Scientist: The target is isoleucine--tRNA ligase: MVLGPEDVLVSTGKADGFVAATDNDTIVVLDTKLTPELIDEGFVRELISKVQTMRKEAGFEVSDHIALSYDGSAKIEEIFSRFGDEILSETLGETLTKGAVGYTKDWDVNKESVTLGVEKR

The starting nanobody, numbered sequentially along its chain, is: QVQLQESGGGLVQPGGSLRLSCAASGSIFILNNSGWYRQAPGKQREQVATIKSDGRTKYADSVKGRFTISRDNAKNTVYLQMNSLKPEDTAVYYCNAFWIDESGEYRLSWGQGTQVTVSS

This is the structural model for those sequences.
């Protein structure tokens, strides 16, 4: 039932490469590794990466603190509301404001549109 | 403005325990997430543990099973219980708080840090 990292569930009753696909196109492992937590983590990592890129493009020093602003979809707003502390911590951000202020750029983050703004503090 | 004060650091032998406290004071409109971070000499500050406003917690792999973050909302205090301490845990420990001011703006505040030293 439980497999370690080296274990491979190779075959099922049908063919090699399928995993218990007995309901036609139903595969048990469909989306099993994309939990809500993993999806959220992906958004957080991408947003941090984009902010770090924007800091460099704007000519900020590595140690500069910033004010971060955002304007995006409901999903983007949810991510900032729930994980803003992690995003600010990793980017030396002091504040997080809805809007687009300072050096701004439009991004596509995991199929969600967002405008980010960074301002040196 | 929110001020954060850490306490509970000190010198402890390997295998020992410490409990860090982080008390928030000032004009707090809405507290959200809180966390503990640490920085060893010559290293970047790293996340140790966070606690979300809904109570969910997250831990660095290096401390899972040994450290526990908790929060007392009535006291505006976040704790880090550190058990089975190792020399690798030696660092300055900082708390932070993610909070919403009266104008609706999110802010991240940091404490001044408390030294934890694990050595015989």
């Amino acid at each position: 039932m439980v497999l370690g990292p080296e274990d491979v569930l190779v075959s099922t009753g049908k063919a090699d490469g399928f995993v218990a696909a007995t309901d036609n196109d139903t595969i048990v492992v469909l989306d099993t590794k994309l939990t809500p937590e993993l999806i959220d983590e992906g958004f957080v990592r991408e947003l941090i990466s984009k902010v770090q890129t924007m800091r460099k493009e704007a000519g900020f020093e590595v140690s500069d603190h910033i004010a971060l602003s955002y304007d995006g979809s409901a999903k983007i707003e949810e991510i900032f509301s729930r994980f803003g502390d992690e995003i600010l911590s990793e980017t030396l951000g002091e504040t997080l404001t809805k809007g687009a202020v300072g050096y701004t750029k439009d991004w596509d983050v995991n199929k969600e549109s967002v405008t980010l703004g960074v301002e040196k503090r | 403005q929110v001020q954060l004060q850490e306490s509970g650091g000190g010198l402890v032998q390997p295998g020992g325990s410490l409990r860090l406290s982080c008390a928030a004071s000032g004009s707090i409109f809405i507290l959200n997430n809180s966390g503990w971070y640490r920085q060893a000499p010559g290293k970047q500050r790293e996340q140790v543990a966070t606690i979300k406003s809904d109570g969910r917690t997250k831990y660095a792999d290096s401390v899972k099973g040994r450290f526990t973050i908790s929060r007392d909302n009535a006291k505006n205090t976040v704790y880090l219980q550190m058990n089975s301490l190792k020399p690798e845990d030696t660092a300055v420990y900082y708390c932070n708080a993610f909070w919403i001011d009266e104008s609706g703006e999110y802010r991240l505040s940091w404490g001044q840090g408390t030294q934890v030293t694990v050595s015989s």

All structures and binding outcomes here are computed predictions, not measurements.

What happens in the first round, with N33Y in the binder's CDR1 and R56N in CDR2?

Colleague: Predicted affinity falls sharply, so the starting design remains the incumbent. Binder Asn33 hydrogen-bonds to target Asp85 and the backbone of Arg82, while binder Arg56 sits near that same positively charged arginine. The variant cannot be placed reliably. A bulky tyrosine may disrupt those bonds, but the two mutations are not tested separately.

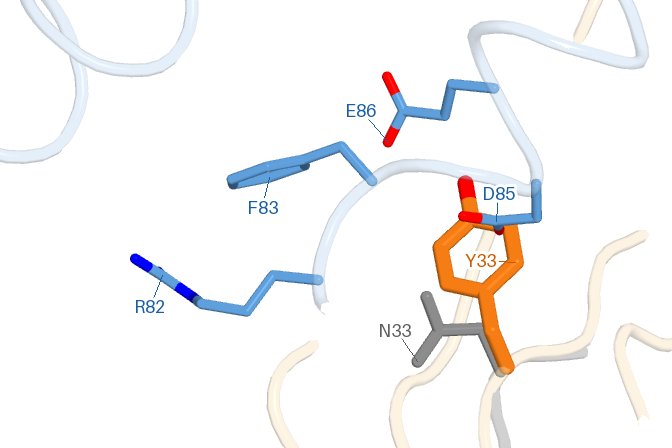
N33Y laid onto the earlier pose near target Arg82 and Asp85, with the old side chain gray, the new one orange and target residues blue. In every panel, a dashed line is a polar contact in that particular model; the discussion ignores those that don't recur across predictions.

Scientist: What about L108E, in CDR3?

Colleague: It makes a far poorer predicted binder. Leu108 rests against Asp85, Leu88 and Ser89 on a target helix, and its backbone bonds to that of target Glu94. With glutamate, the binder adopts a different pose, where the new residue forms a salt bridge with target Lys105 but lies near target Glu57. A negative charge probably suits neither the nonpolar Leu88 nor the acidic Asp85 at the original site.

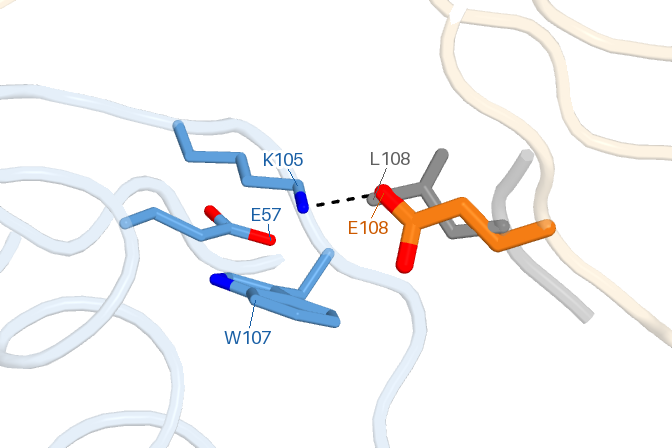
L108E, with the old binder laid onto the new pose, near target Glu57, Lys105 and Trp107.

Scientist: And Y106T with L108Y, both in CDR3?

Colleague: The pair is predicted to destabilize the complex severely. Binder Tyr106 hydrogen-bonds to target Ser81, lies against Ser81 and Leu96, and pairs backbone to backbone with Leu96 in a target strand. No dependable pose emerges for the variant. Threonine may cover too little surface, while tyrosine at 108 may crowd the helix.

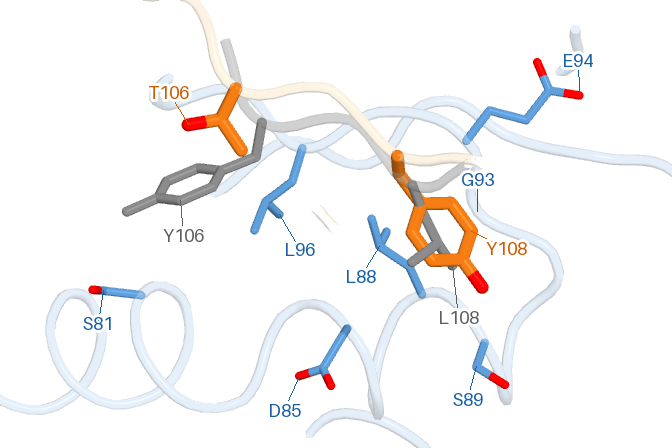
Y106T and L108Y laid onto the earlier pose, near target Ser81, Leu88, Glu94 and Leu96.

Scientist: How does K58R in CDR2 fare alongside Y106K?

Colleague: Predicted affinity falls a long way. Binder Lys58 forms a salt bridge with target Glu86, which arginine only grazes, and lysine at 106 hardly reaches the tyrosine's partners. The pose shifts: framework Gln39 and Arg45 gain hydrogen bonds to target Ser63 and His65, but binder Asn33 loses target Arg82, and binder Lys52 loses target Phe83 and Glu86. The missing aromatic ring is a plausible cause, though either mutation could contribute.

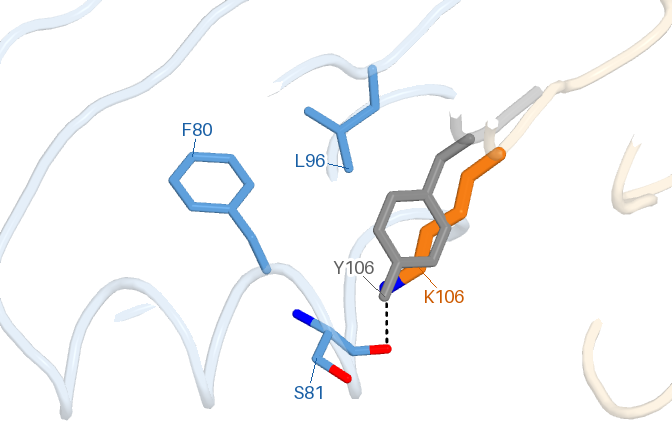
Y106K beside target Phe80, Ser81 and Leu96.

Scientist: What does E105T do in CDR3?

Colleague: Predicted affinity rises, and this becomes the incumbent. Binder Glu105 touches target Thr95 and hydrogen-bonds to Thr97. Threonine gives up that bond and nestles against both residues. Its short, branched side chain favors an extended backbone, which may suit a position alongside the target strand.

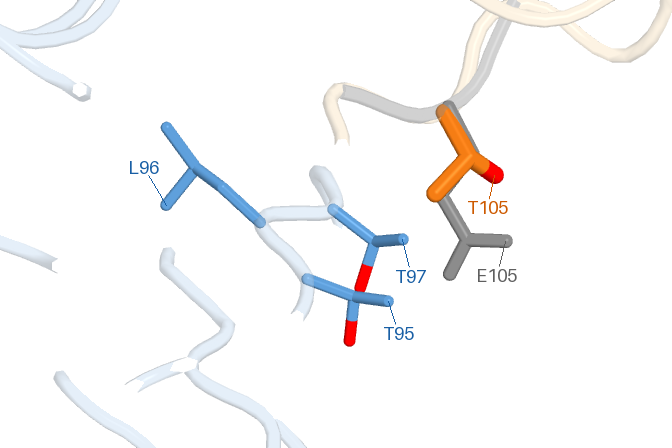
E105T beside target Thr95, Leu96 and Thr97.

Scientist: With Thr105 carried forward, what about N33K?

Colleague: Predicted affinity is essentially unchanged, so Asn33 stays. Lysine keeps the bond to the backbone of target Arg82 and replaces the hydrogen bond to Asp85 with a salt bridge. Binder Asn32 gains a bond to the backbone of target Ser81. However, binder Lys52 loses target Phe83 and Asp85, and framework Tyr37 loses target Ser89. The gains and losses seem to cancel.

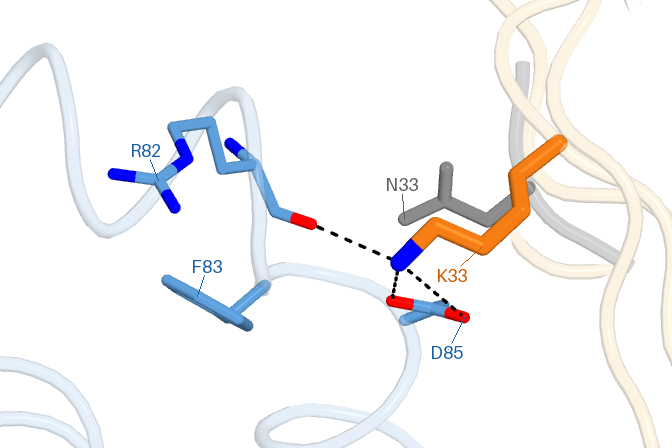
N33K beside target Arg82, Phe83 and Asp85.

Scientist: The next round combines F98N and L108R in CDR3. What follows?

Colleague: A much poorer predicted binder, with no trustworthy pose. Binder Phe98 covers target Gly84, Asp85 and Leu88, sharing the helix with binder Leu108. Glycine has no side chain, leaving room for a ring to lie close. Making both binder residues polar probably dismantles this hydrophobic patch.

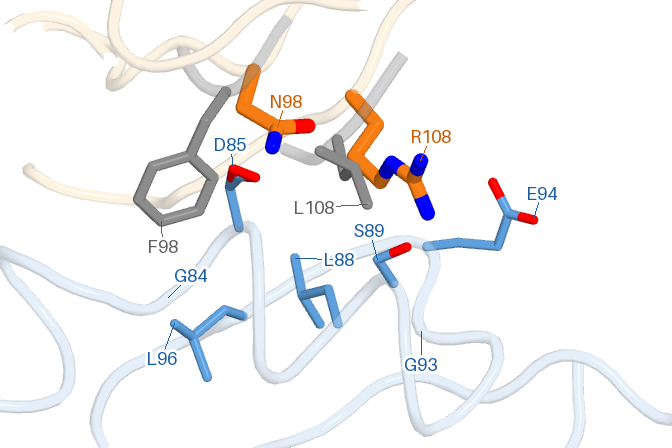
F98N and L108R near target Gly84, Asp85, Leu88 and Ser89.

Scientist: And L108N alone?

Colleague: Predicted affinity falls steeply. Leucine's seat on the helix gives way to an uncertain placement. Asparagine is roughly similar in size but polar, which suggests that the site needs a nonpolar surface against target Leu88.

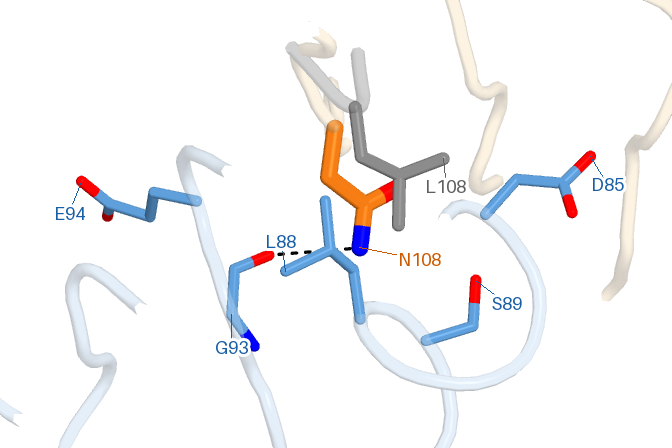
L108N near target Asp85, Leu88 and Ser89.

Scientist: What comes of S34N in CDR1 with R56S in CDR2?

Colleague: They are predicted to stabilize the complex, and both join Thr105 in the incumbent. Position 34 makes no lasting target contact before or after. Ser56 makes none either, but the positive charge near target Arg82 is gone. Binder Lys52 now bonds to that arginine's backbone while losing its salt bridge to target Asp85, and binder Asn32 bonds to the backbone of target Ser81. Relief of repulsion is plausible, although Asn34 could act indirectly. The first round also removes this charge, but Tyr33 may mask any benefit there.

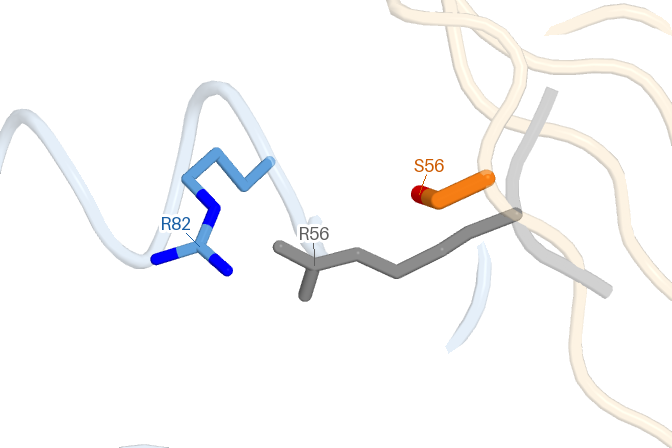
R56S beside target Arg82.

Scientist: How does L108W compare with that design?

Colleague: It is a far poorer predicted binder, and its position on the target is unresolved. Tryptophan is hydrophobic but probably too large for leucine's place between the target helix and Glu94. Nonpolar character alone appears insufficient.

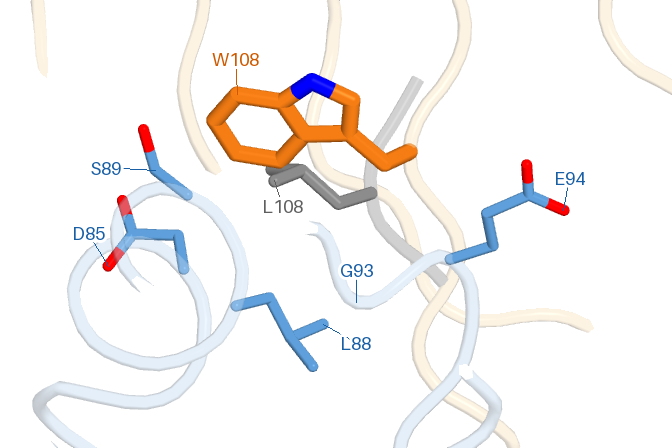
L108W near target Leu88, Ser89 and Glu94.

Scientist: What about F98L with R107T, both in CDR3?

Colleague: Predicted affinity falls, though less drastically. Leucine at 98 retains target Gly84 and Asp85 but loses the ring's contact with Leu88. Binder Arg107 leans on target Thr95, whereas threonine only brushes Glu94 and Thr95. Both replacements are shorter, so lost reach at either position could explain the result.

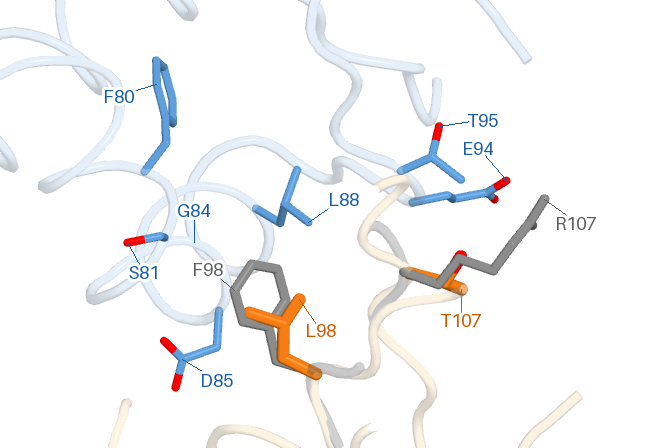
F98L and R107T near target Gly84, Asp85, Leu88 and Thr95.

Scientist: And R107H?

Colleague: Predicted affinity holds about level, and the incumbent keeps Arg107. Histidine lies against target Thr95 as arginine does. That suggests covering this part of the strand matters more than carrying a full positive charge.

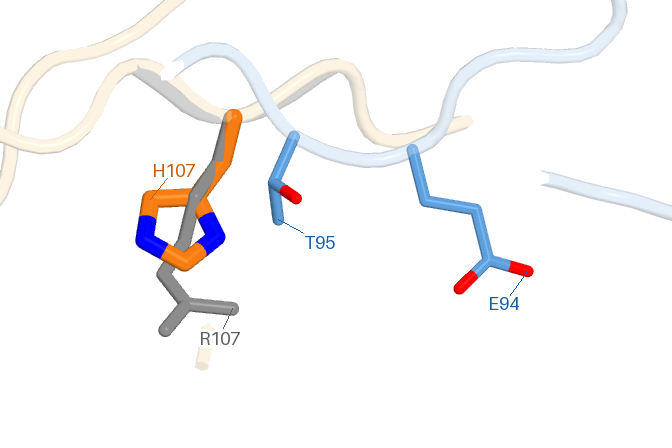
R107H beside target Glu94 and Thr95.

Scientist: What does T105N do?

Colleague: It is neither a better nor a poorer predicted binder, so Thr105 stays. In the current incumbent, that threonine touches target Thr95, while asparagine touches Thr97 instead. These small, neutral side chains seem to offer comparable contacts along the strand.

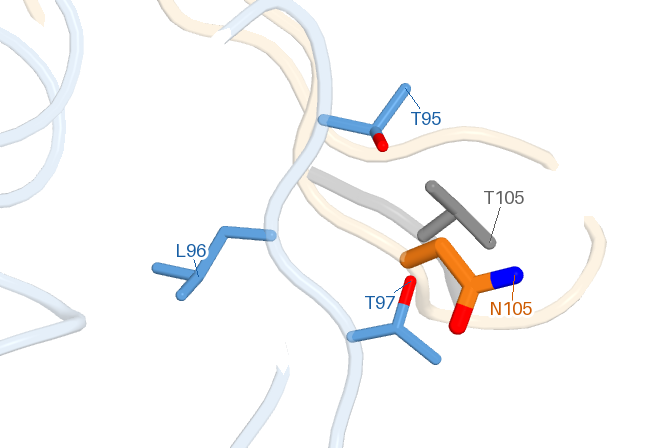
T105N beside target Thr95, Leu96 and Thr97.

Scientist: How about F98Y together with T105E?

Colleague: They are predicted to destabilize the complex greatly, leaving no credible pose. Glu105 undoes an earlier gain, but the starting design docks with it, so suspicion also falls on Tyr98. Its added hydroxyl may fit badly where phenylalanine meets the target helix. This round cannot separate the two effects.

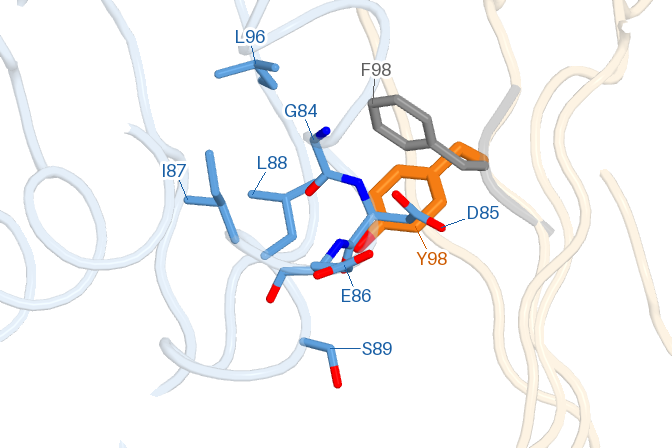
F98Y laid onto the earlier pose, near target Gly84, Asp85 and Leu88.

Scientist: What happens with L108Y by itself?

Colleague: Predicted affinity falls heavily, and no reliable arrangement replaces leucine's contacts. As with tryptophan, an aromatic ring probably crowds the site. This mutation could therefore account for the third round's result, leaving the effect of Y106T unknown.

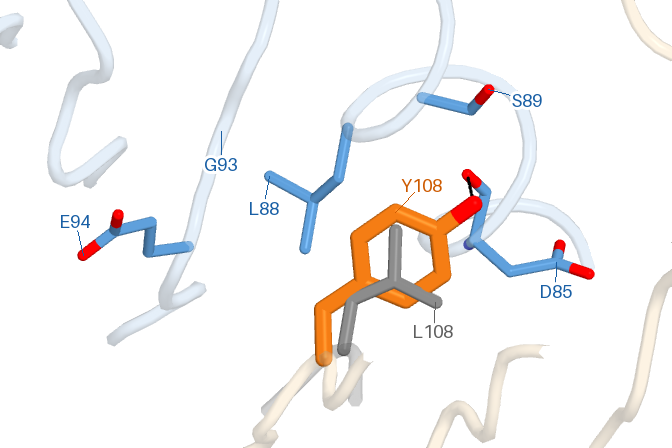
L108Y near target Asp85, Leu88, Ser89 and Glu94.

Scientist: And T105L with Y106M?

Colleague: The result is a much poorer predicted binder that cannot be positioned with confidence. Flexible methionine may not reproduce the tyrosine's broad contact with target Ser81 and Leu96, and leucine may suit target Thr95 less well than threonine does. Neither can be blamed alone.

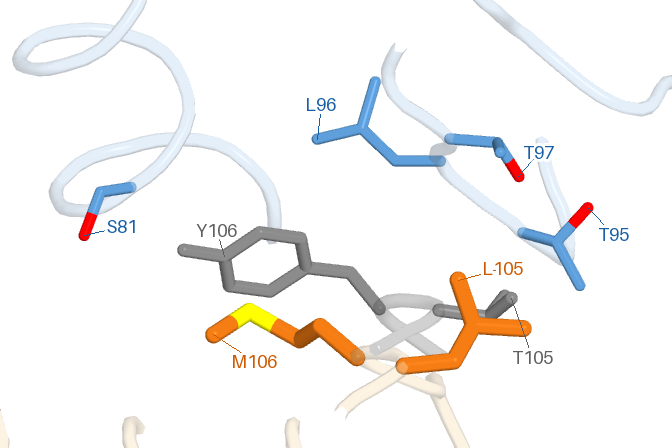
T105L and Y106M laid onto the earlier pose, near target Ser81, Thr95, Leu96 and Thr97.

Scientist: What does F98I give?

Colleague: A large fall in predicted affinity, with no clear pose from which to read new contacts. Isoleucine is hydrophobic, but it branches near the backbone and lacks a flat face. It probably cannot span target Gly84, Asp85 and Leu88 as phenylalanine does.

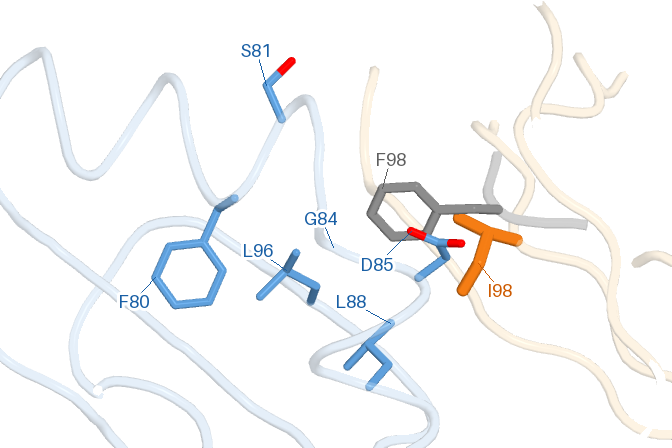
F98I near target Gly84, Asp85 and Leu88.

Scientist: And F98V with L108I?

Colleague: Together they are predicted to destabilize the complex severely, and the docking is again uncertain. Valine removes much of the surface that covers the helix, while isoleucine moves leucine's branch toward the backbone that bonds to target Glu94. Shape seems to matter, but given the F98I result, valine alone might explain the loss.

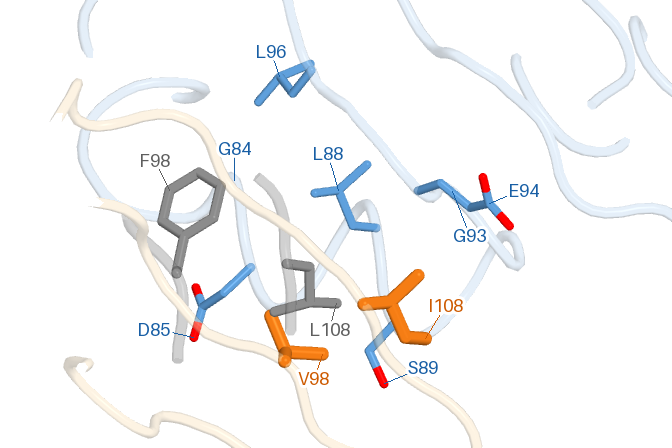
F98V and L108I near target Gly84, Leu88, Ser89 and Glu94.

Scientist: Which design is best overall?

Colleague: The incumbent carrying S34N, R56S and E105T. It is a far better predicted binder than the start, and its interface is modelled with confidence.

Its sequence is: QVQLQESGGGLVQPGGSLRLSCAASGSIFILNNNGWYRQAPGKQREQVATIKSDGSTKYADSVKGRFTISRDNAKNTVYLQMNSLKPEDTAVYYCNAFWIDESGTYRLSWGQGTQVTVSS

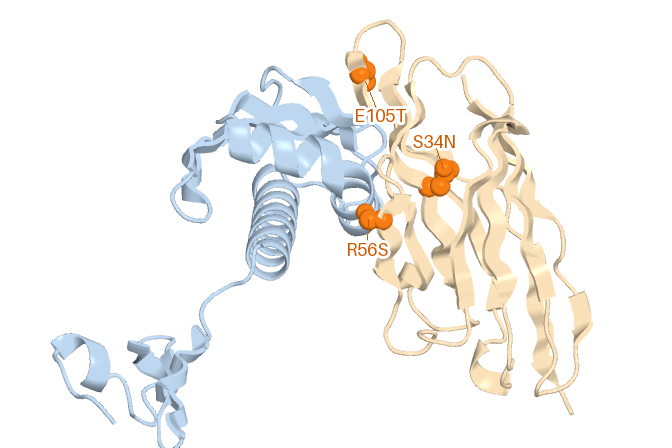
The whole final complex, with the target pale blue, the binder pale orange and side chains that differ from the start as orange spheres.

Scientist: So what does this target want from a binder?

Colleague: The predictions favor a closely fitted hydrophobic pair on the target helix: phenylalanine at binder position 98 over Gly84 and Leu88, and leucine at 108 against Leu88 and Ser89. Framework Tyr37 and Trp110 also meet target Ser89. Binder positions 106 and 108 make backbone bonds to target Leu96 and Glu94, and tyrosine looks worth keeping at 106, although it is never changed alone. Along the strand there is more freedom, with threonine or asparagine at 105 and arginine or histidine at 107.

Around that core, the predictions favor polar partners: binder Asn32 and Asn33 for the helix backbone, Asn33 also for target Asp85, and binder Lys52 and Lys58 for target Glu86. A small neutral residue at 56, near target Arg82, is favored together with Asn34. They argue against polar, charged or aromatic residues at 108, and against trading the ring at 98 for a smaller, branched side chain.